Client: A phenylalanine sits on a strand of my target, UPF0235 protein GX298_08445 from Planctomycetota, and I have a nanobody modelled against that face.

The target, possibly a single domain of the protein, is: MSKRADKTADTSEVSPVPFARFTVKVVPGSSRTQCCGVHDGMMRIRLAAPPEKGKANKALIAYLAGLLSVKKNAVRILSGQAAPIKQIVVEGLDDATVTACLDRATS

The starting nanobody is: QVQLQESGGGLVQPGGSLRLSCAASGSISRFDNMGWYRQAPGKQRELVAAIYSDGILDYADSVKGRFTISRDNAKNTVYLQMNSLKPEDTAVYYCTAALRRRGLRYWGQGTQVTVSS

Consultant: That is the target's Phe19, numbering each chain sequentially rather than by an antibody scheme. The strands also present hydrophobic Leu78 and Val89 and charged Arg21, Arg76 and Glu91. Asp95 lies in a helix, and the stretch from Ser12 to Pro18 leads into the sheet. All structures and binding effects here are computed predictions, not measurements. Each design is compared with the reference, the best so far, beginning with your nanobody.

Client: What does D32E/R100W do, in CDR1 and CDR3?

Consultant: Predicted affinity falls sharply. In the reference, the binder's Asp32 and Arg100 both lie against the target's Phe19, and Arg100 forms a salt bridge with its Asp95. Tryptophan cannot supply that charge, which may matter, but the variant has no reliable placement from which to read new contacts.

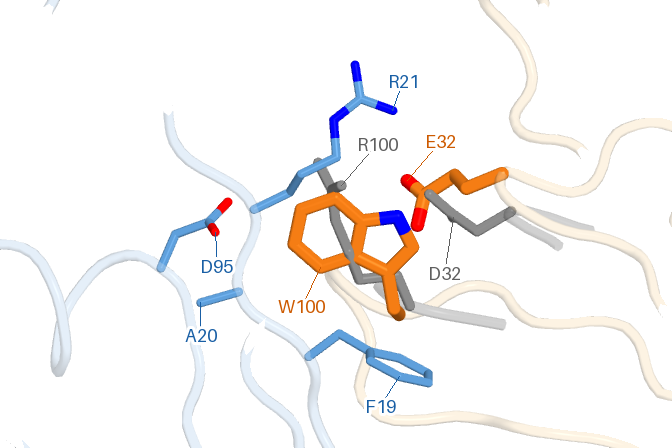
D32E/R100W near the target's Phe19, Arg21 and Asp95, with old side chains gray, new ones orange and target residues blue. Throughout, dashed lines are the polar contacts of just the one model drawn; only those that persist from model to model count as bonds in the text.

Client: And G103Y/R105I, both in CDR3?

Consultant: That design ranks far lower, with no dependable pose. The binder's Gly103 and Arg105 make backbone hydrogen bonds to the target's Val17 and Ser15, respectively. Such bonds depend on loop shape, which a ring replacing glycine or a branched isoleucine could disturb.

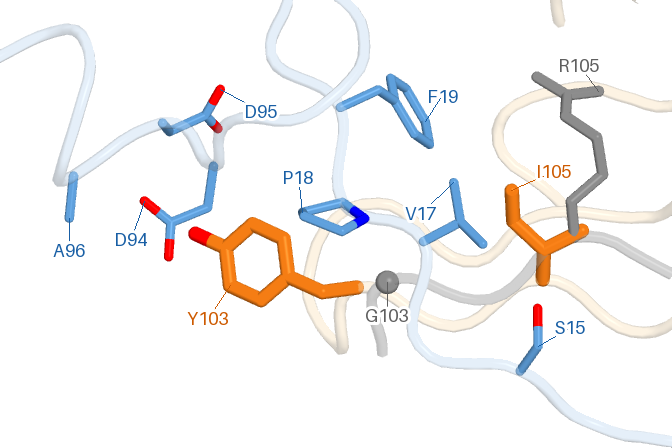
G103Y/R105I beside the target's Ser15, Val17 and Pro18.

Client: How about R100A/G103H?

Consultant: The modelled interaction gets much weaker, and its geometry is uncertain. Alanine has neither the reach to cover the target's Phe19 nor a charge for its Asp95, while histidine crowds a position that had no side chain. Either could be responsible.

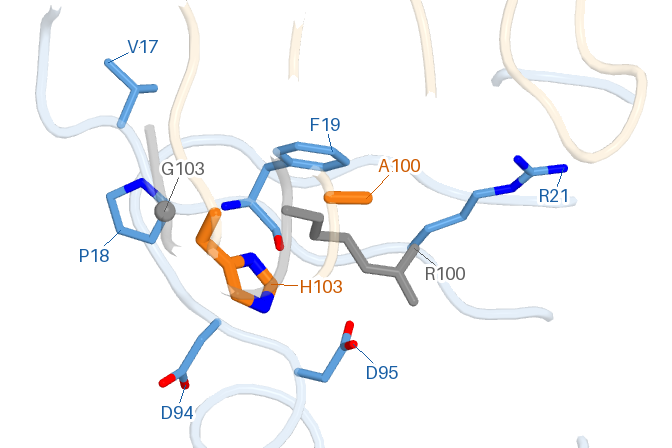
R100A/G103H overlaid on the reference pose, near the target's Val17, Phe19 and Asp95.

Client: Suppose R100A comes with another CDR3 substitution, as R100A/Y106M.

Consultant: This is predicted to diminish binding greatly, leaving no convincing complex. Besides removing the binder's Arg100, it replaces Tyr106, whose ring rests against the target's Val14, with a flexible chain. Losing the arginine is a shared suspect, though it is not isolated.

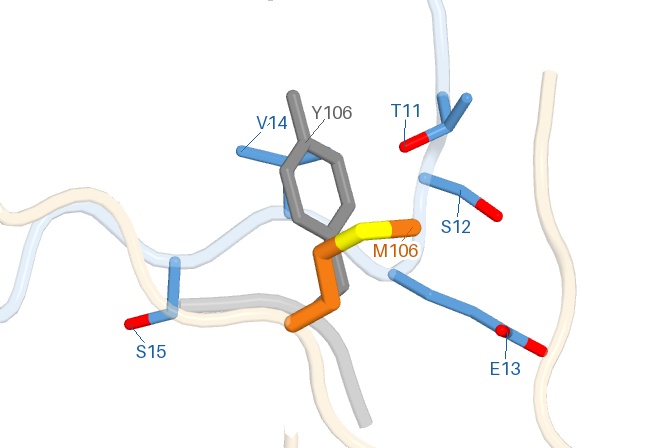
Y106M beside the target's Glu13, Val14 and Ser15.

Client: What happens with D54T/D58N/R100K, which reaches into CDR2?

Consultant: It is computed to be highly unfavorable, and the binder finds no settled position. The binder's Asp54 pairs with the target's Arg21, and Asp58 with its Arg76. Threonine and asparagine are neutral, so neither can keep those salt bridges.

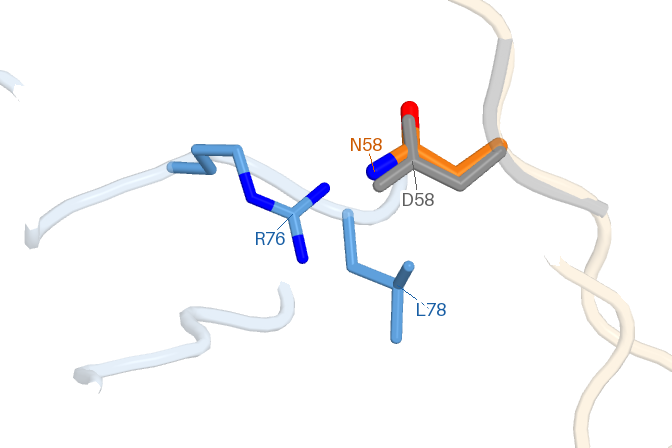
D58N overlaid on the reference pose, near the target's Arg76 and Leu78.

Client: And D54P/R100K?

Consultant: Predicted affinity falls steeply, without a trustworthy pose. Proline removes the charge facing the target's Arg21 and constrains the CDR2 backbone. Lysine stays positive but lacks arginine's flat, multiply hydrogen-bonding tip, so it may be a poorer partner for the target's Phe19 and Asp95.

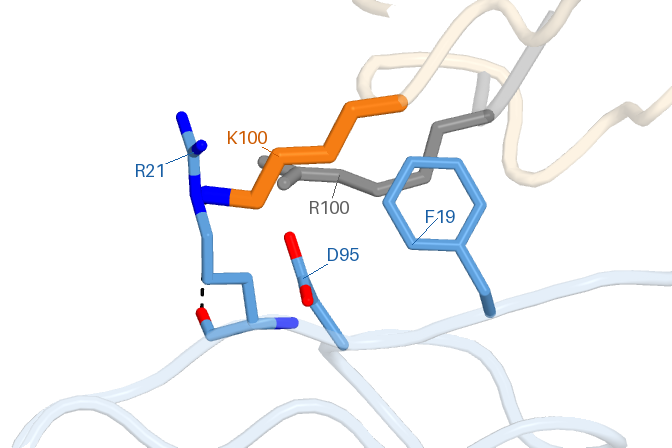
R100K near the target's Phe19, Arg21 and Asp95.

Client: Where does Y52F/D54E/R105A land?

Consultant: It ranks far lower, and no clear binding mode emerges. The binder's Tyr52 touches the target's Leu78, and phenylalanine keeps the ring; glutamate keeps the charge facing its Arg21; alanine can still make backbone bonds. The old contacts don't readily explain so large a loss.

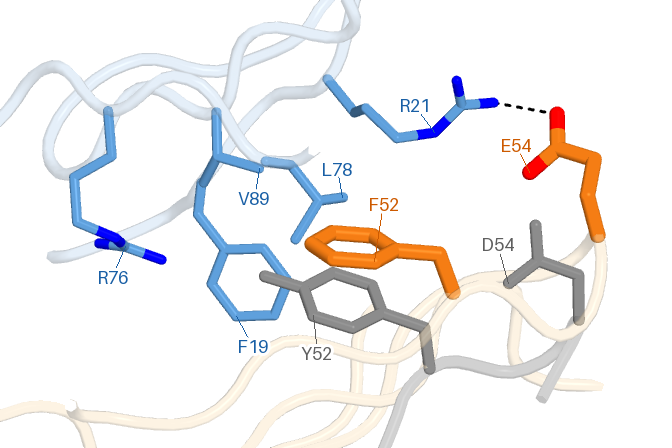
Y52F/D54E near the target's Arg21, Leu78 and Val89.

Client: What about R30S/L57T/A98V, one substitution in each CDR?

Consultant: The modelled interaction gets weaker. The binder's position 30 has no lasting contact either way, and Thr57 gives up a marginal touch on the target's Leu78. Val98 meets the target's Phe19 as alanine did, but the pose shifts. The binder's Asp32 and Arg100 leave that ring, and its Leu4 loses a hydrogen bond to the target's Ser12. Its Tyr52 now reaches Phe19 and its Leu104 the target's Pro16, apparently without compensating. Valine's extra bulk might drive the shift.

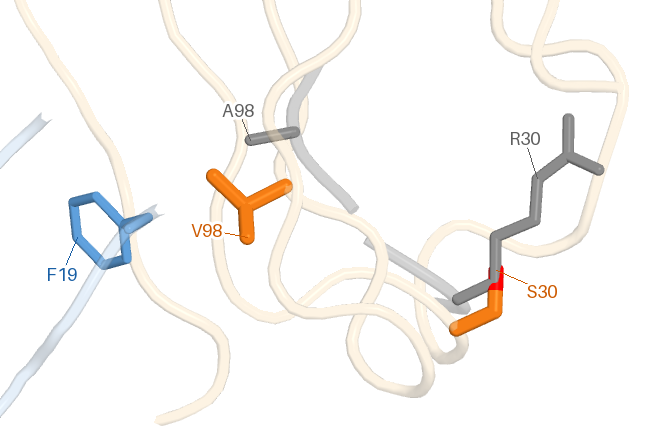
R30S/A98V with the target's Phe19.

Client: How does D58Y/R102T fare?

Consultant: It is predicted to diminish binding severely, with the placement left unresolved. The binder's Arg102 has no steady partner, whereas Asp58 touches the target's Leu78 and pairs with its Arg76. Losing that charge is the more obvious suspect.

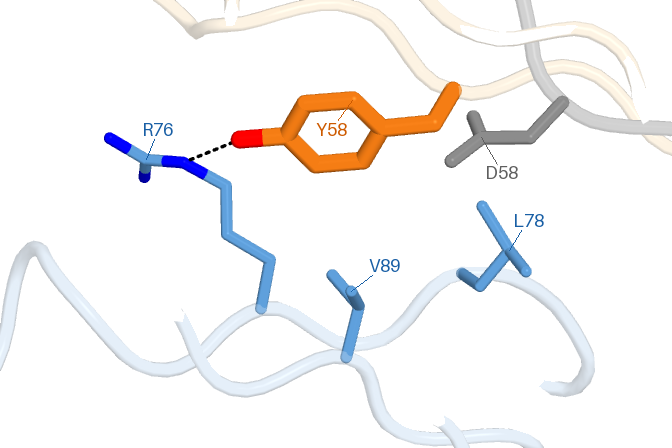
D58Y near the target's Arg76, Leu78 and Val89.

Client: And I56L/L57D/L104I?

Consultant: Predicted affinity falls. The binder's Leu56 still contacts the target's Leu78, Asp57 only grazes it as leucine did, and Ile104 stays against the target's Val14. The binder's Arg100 even adds packing with the target's Asp95. These contacts don't account for the decline.

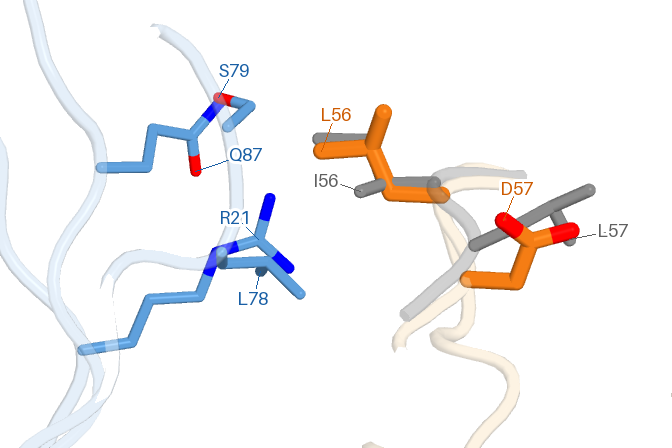
I56L/L57D near the target's Arg21, Leu78 and Gln87.

Client: What comes of D58E/R105V?

Consultant: The pair is computed to be very unfavorable and yields no credible pose. Glutamate keeps the charge facing the target's Arg76 but carries it farther out, perhaps too far. Valine branches right beside the backbone that bonds to the target's Ser15. I can't separate their effects.

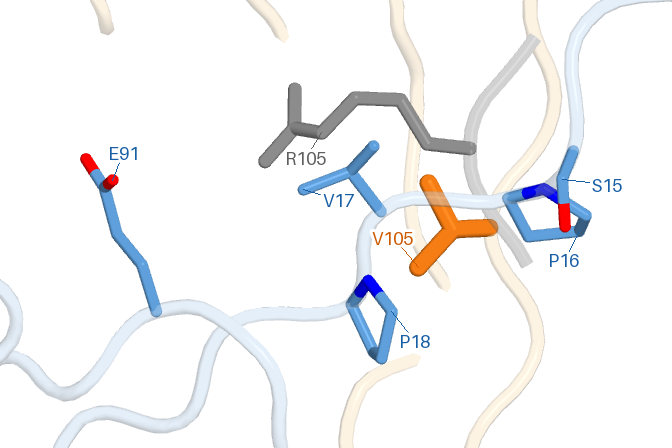
R105V beside the target's Ser15, Pro16 and Val17.

Client: How about R100G/G103A/L104I?

Consultant: The design ranks much lower and cannot be placed with assurance. Glycine strips away the side chain serving the target's Phe19 and Asp95. The other substitutions move the loop's flexibility around and reshape the residue against its Val14, which could compound the loss.

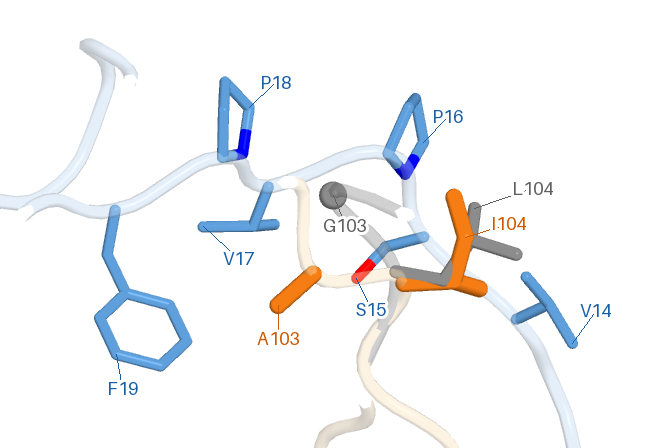
G103A/L104I overlaid on the reference pose, near the target's Val14, Val17 and Pro18.

Client: Does R100M/G103L behave differently?

Consultant: No, the modelled interaction gets far weaker, again with uncertain geometry. Methionine could cover the target's Phe19 but cannot form a salt bridge with its Asp95. Length alone may be insufficient, although leucine replacing the binder's Gly103 clouds that reading.

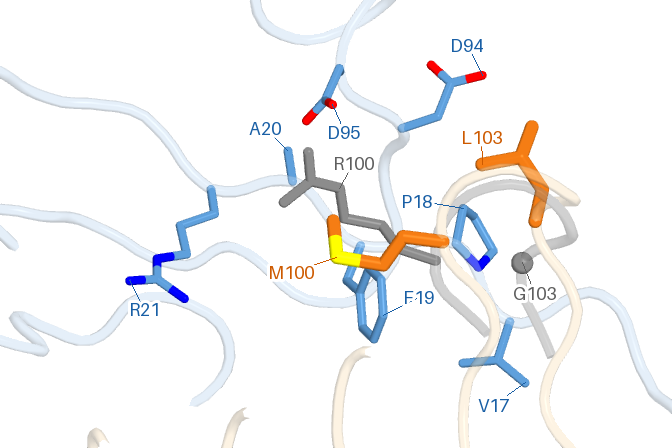
R100M/G103L near the target's Val17, Phe19 and Asp95.

Client: What is the prediction for D32N/Y52H/D54E?

Consultant: Predicted affinity falls a long way, and no pose is well supported. Histidine offers the target's Leu78 a smaller, more polar ring, plausibly a poorer match. Asparagine also neutralizes the binder residue beside the target's Phe19, and glutamate lengthens the partner of its Arg21.

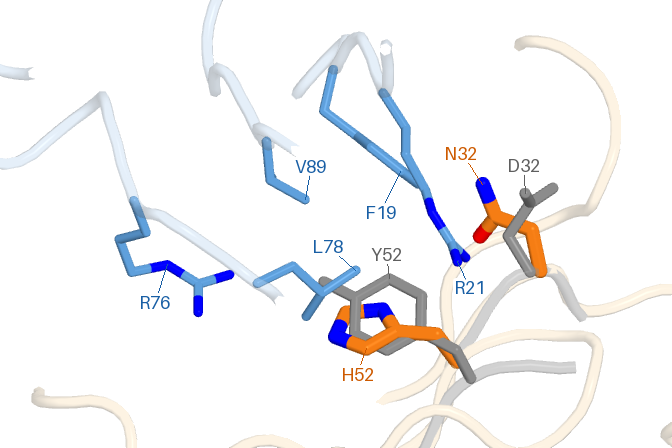
D32N/Y52H overlaid on the reference pose, near the target's Phe19, Arg21 and Leu78.

Client: And Y52R/Y106R?

Consultant: That is computed to be strongly unfavorable, with no reliable complex. The rings against the target's Leu78 and Val14 become charged chains. The binder's Arg52 would also sit near the target's Arg21 and Arg76, where repulsion is possible.

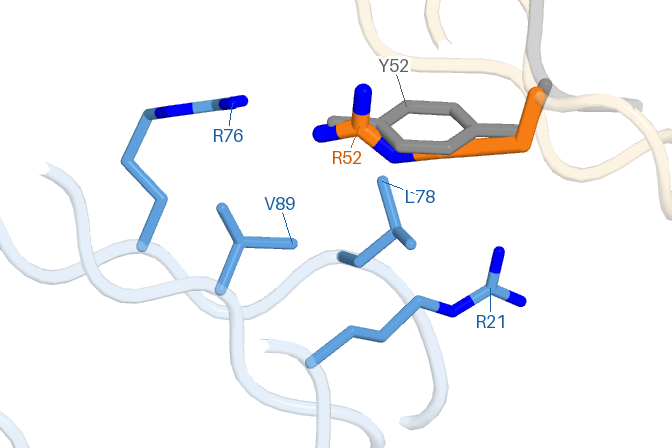
Y52R overlaid on the reference pose, near the target's Arg21, Arg76 and Leu78.

Client: What about D32N/G103Q/R105K?

Consultant: It ranks far lower, its placement in doubt. Lysine preserves the binder's charge at 105, and asparagine the size of its residue beside the target's Phe19. Glutamine may disturb the backbone bond to the target's Val17: every design replacing Gly103 fares badly, though always with other substitutions. Your starting nanobody remains the reference.

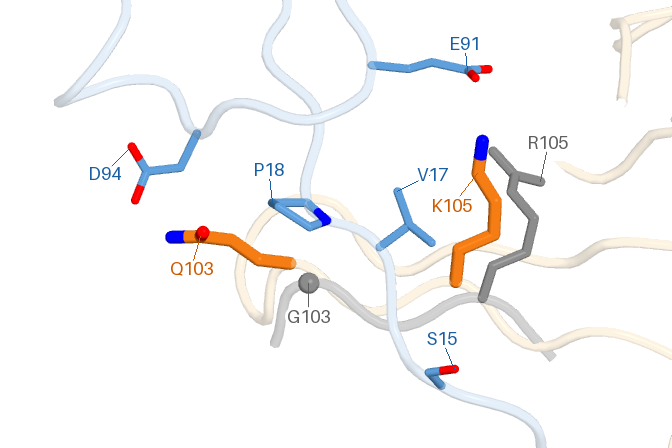
G103Q/R105K beside the target's Ser15, Val17 and Pro18.

Client: How does N33R/Y52W/R105E do?

Consultant: It is predicted to boost binding greatly and becomes the reference. The binder's Asn33 merely brushed the target's Phe19; Arg33 lies against it and forms a salt bridge with the target's Glu91. Where Tyr52 met only the target's Leu78, Trp52 also spans its Phe19, Arg21 and Val89. Glu105 loses the backbone bond to the target's Ser15 and just skims its Pro16.

The pose shifts, adding packing between the binder's Tyr37, Asp58 and Arg100 and the target's Glu91, Arg76 and Arg21, respectively. The binder's Asp32 leaves Phe19, Leu4 loses its bond to Ser12, and Gly103 loses its bond to Val17, which Leu104 now makes. The broad ring and new charge pair probably outweigh these losses, but no substitution can be credited alone.

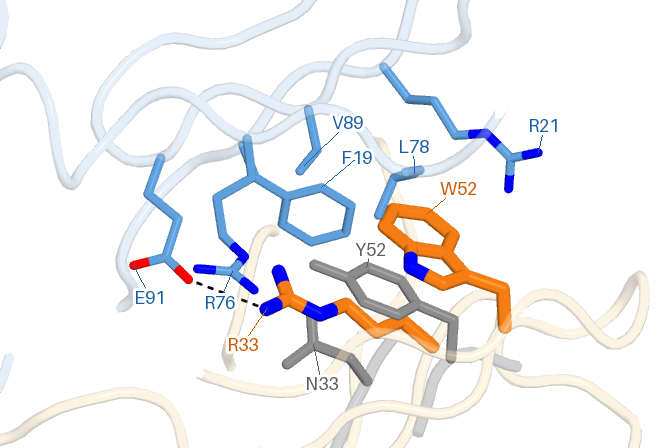
N33R/Y52W among the target's Phe19, Arg21, Leu78, Val89 and Glu91.

Client: What does Y59P/L104V do on that background?

Consultant: Predicted affinity rises, making this the new reference. The binder's Val104 keeps leucine's backbone bond to the target's Val17 and its packing against Val17 and Phe19. Pro59 loses tyrosine's backbone hydrogen bond to the target's Arg76. As the pose shifts, the binder's Leu47 and Asp58 lose packing with Arg76, Tyr37 leaves the target's Glu91, and Arg33 approaches the like-charged Arg76. The contacts don't explain the gain; proline might stiffen the binder, and valine might suit the strand-like pairing.

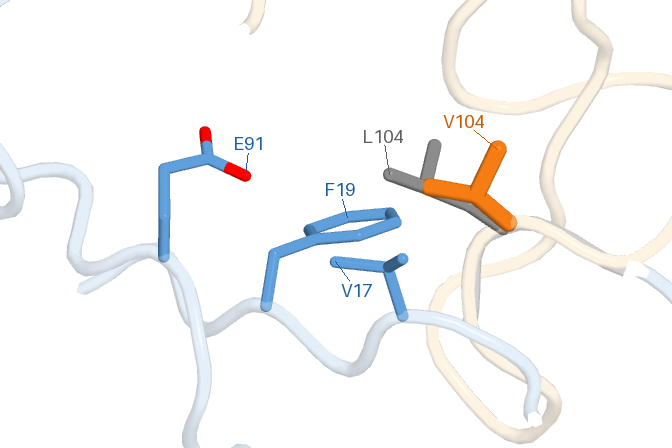
L104V beside the target's Val17, Phe19 and Glu91.

Client: Which design is best overall?

Consultant: That one, carrying N33R/Y52W/Y59P/L104V/R105E. It ranks far higher than the start, and its interface is confidently predicted.

Its sequence is: QVQLQESGGGLVQPGGSLRLSCAASGSISRFDRMGWYRQAPGKQRELVAAIWSDGILDPADSVKGRFTISRDNAKNTVYLQMNSLKPEDTAVYYCTAALRRRGVEYWGQGTQVTVSS

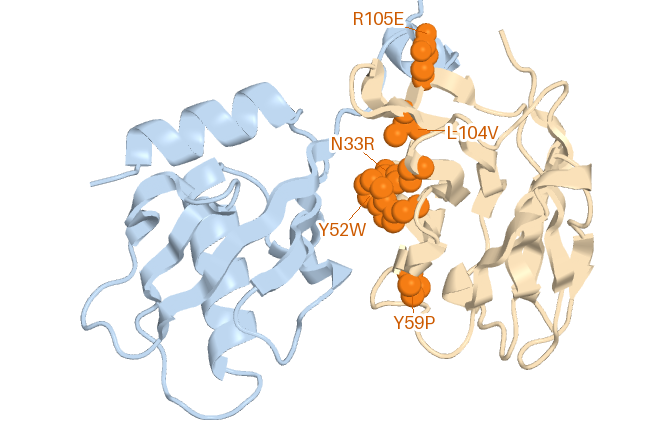
The final complex, with the target pale blue, the binder pale orange and side chains differing from the start as orange spheres.

Client: So what does this target want from a binder?

Consultant: The predictions favor surrounding the target's Phe19 with the binder's Arg33, Trp52, Ala98, Arg100 and Val104. Position 52 suits a large aromatic that also reaches the target's Leu78 and Val89, with Ile56 helping to cover Leu78. Around that core they favor complementary charges: binder arginines at 33 and 100 for the target's Glu91 and Asp95, and aspartates at 54 and 58 for its Arg21 and Arg76. At the edge, a hydrophobic residue at 104 pairs its backbone with the target's Val17, while framework Trp107 rests against Val17 and Arg45 hydrogen-bonds to the target's Ser12.

They disfavor replacing the binder's Asp54, Asp58 or Arg100, even with the same charge, adding a side chain at Gly103, or putting histidine or arginine at 52. Those warnings all come from combined substitutions, so each is an inference.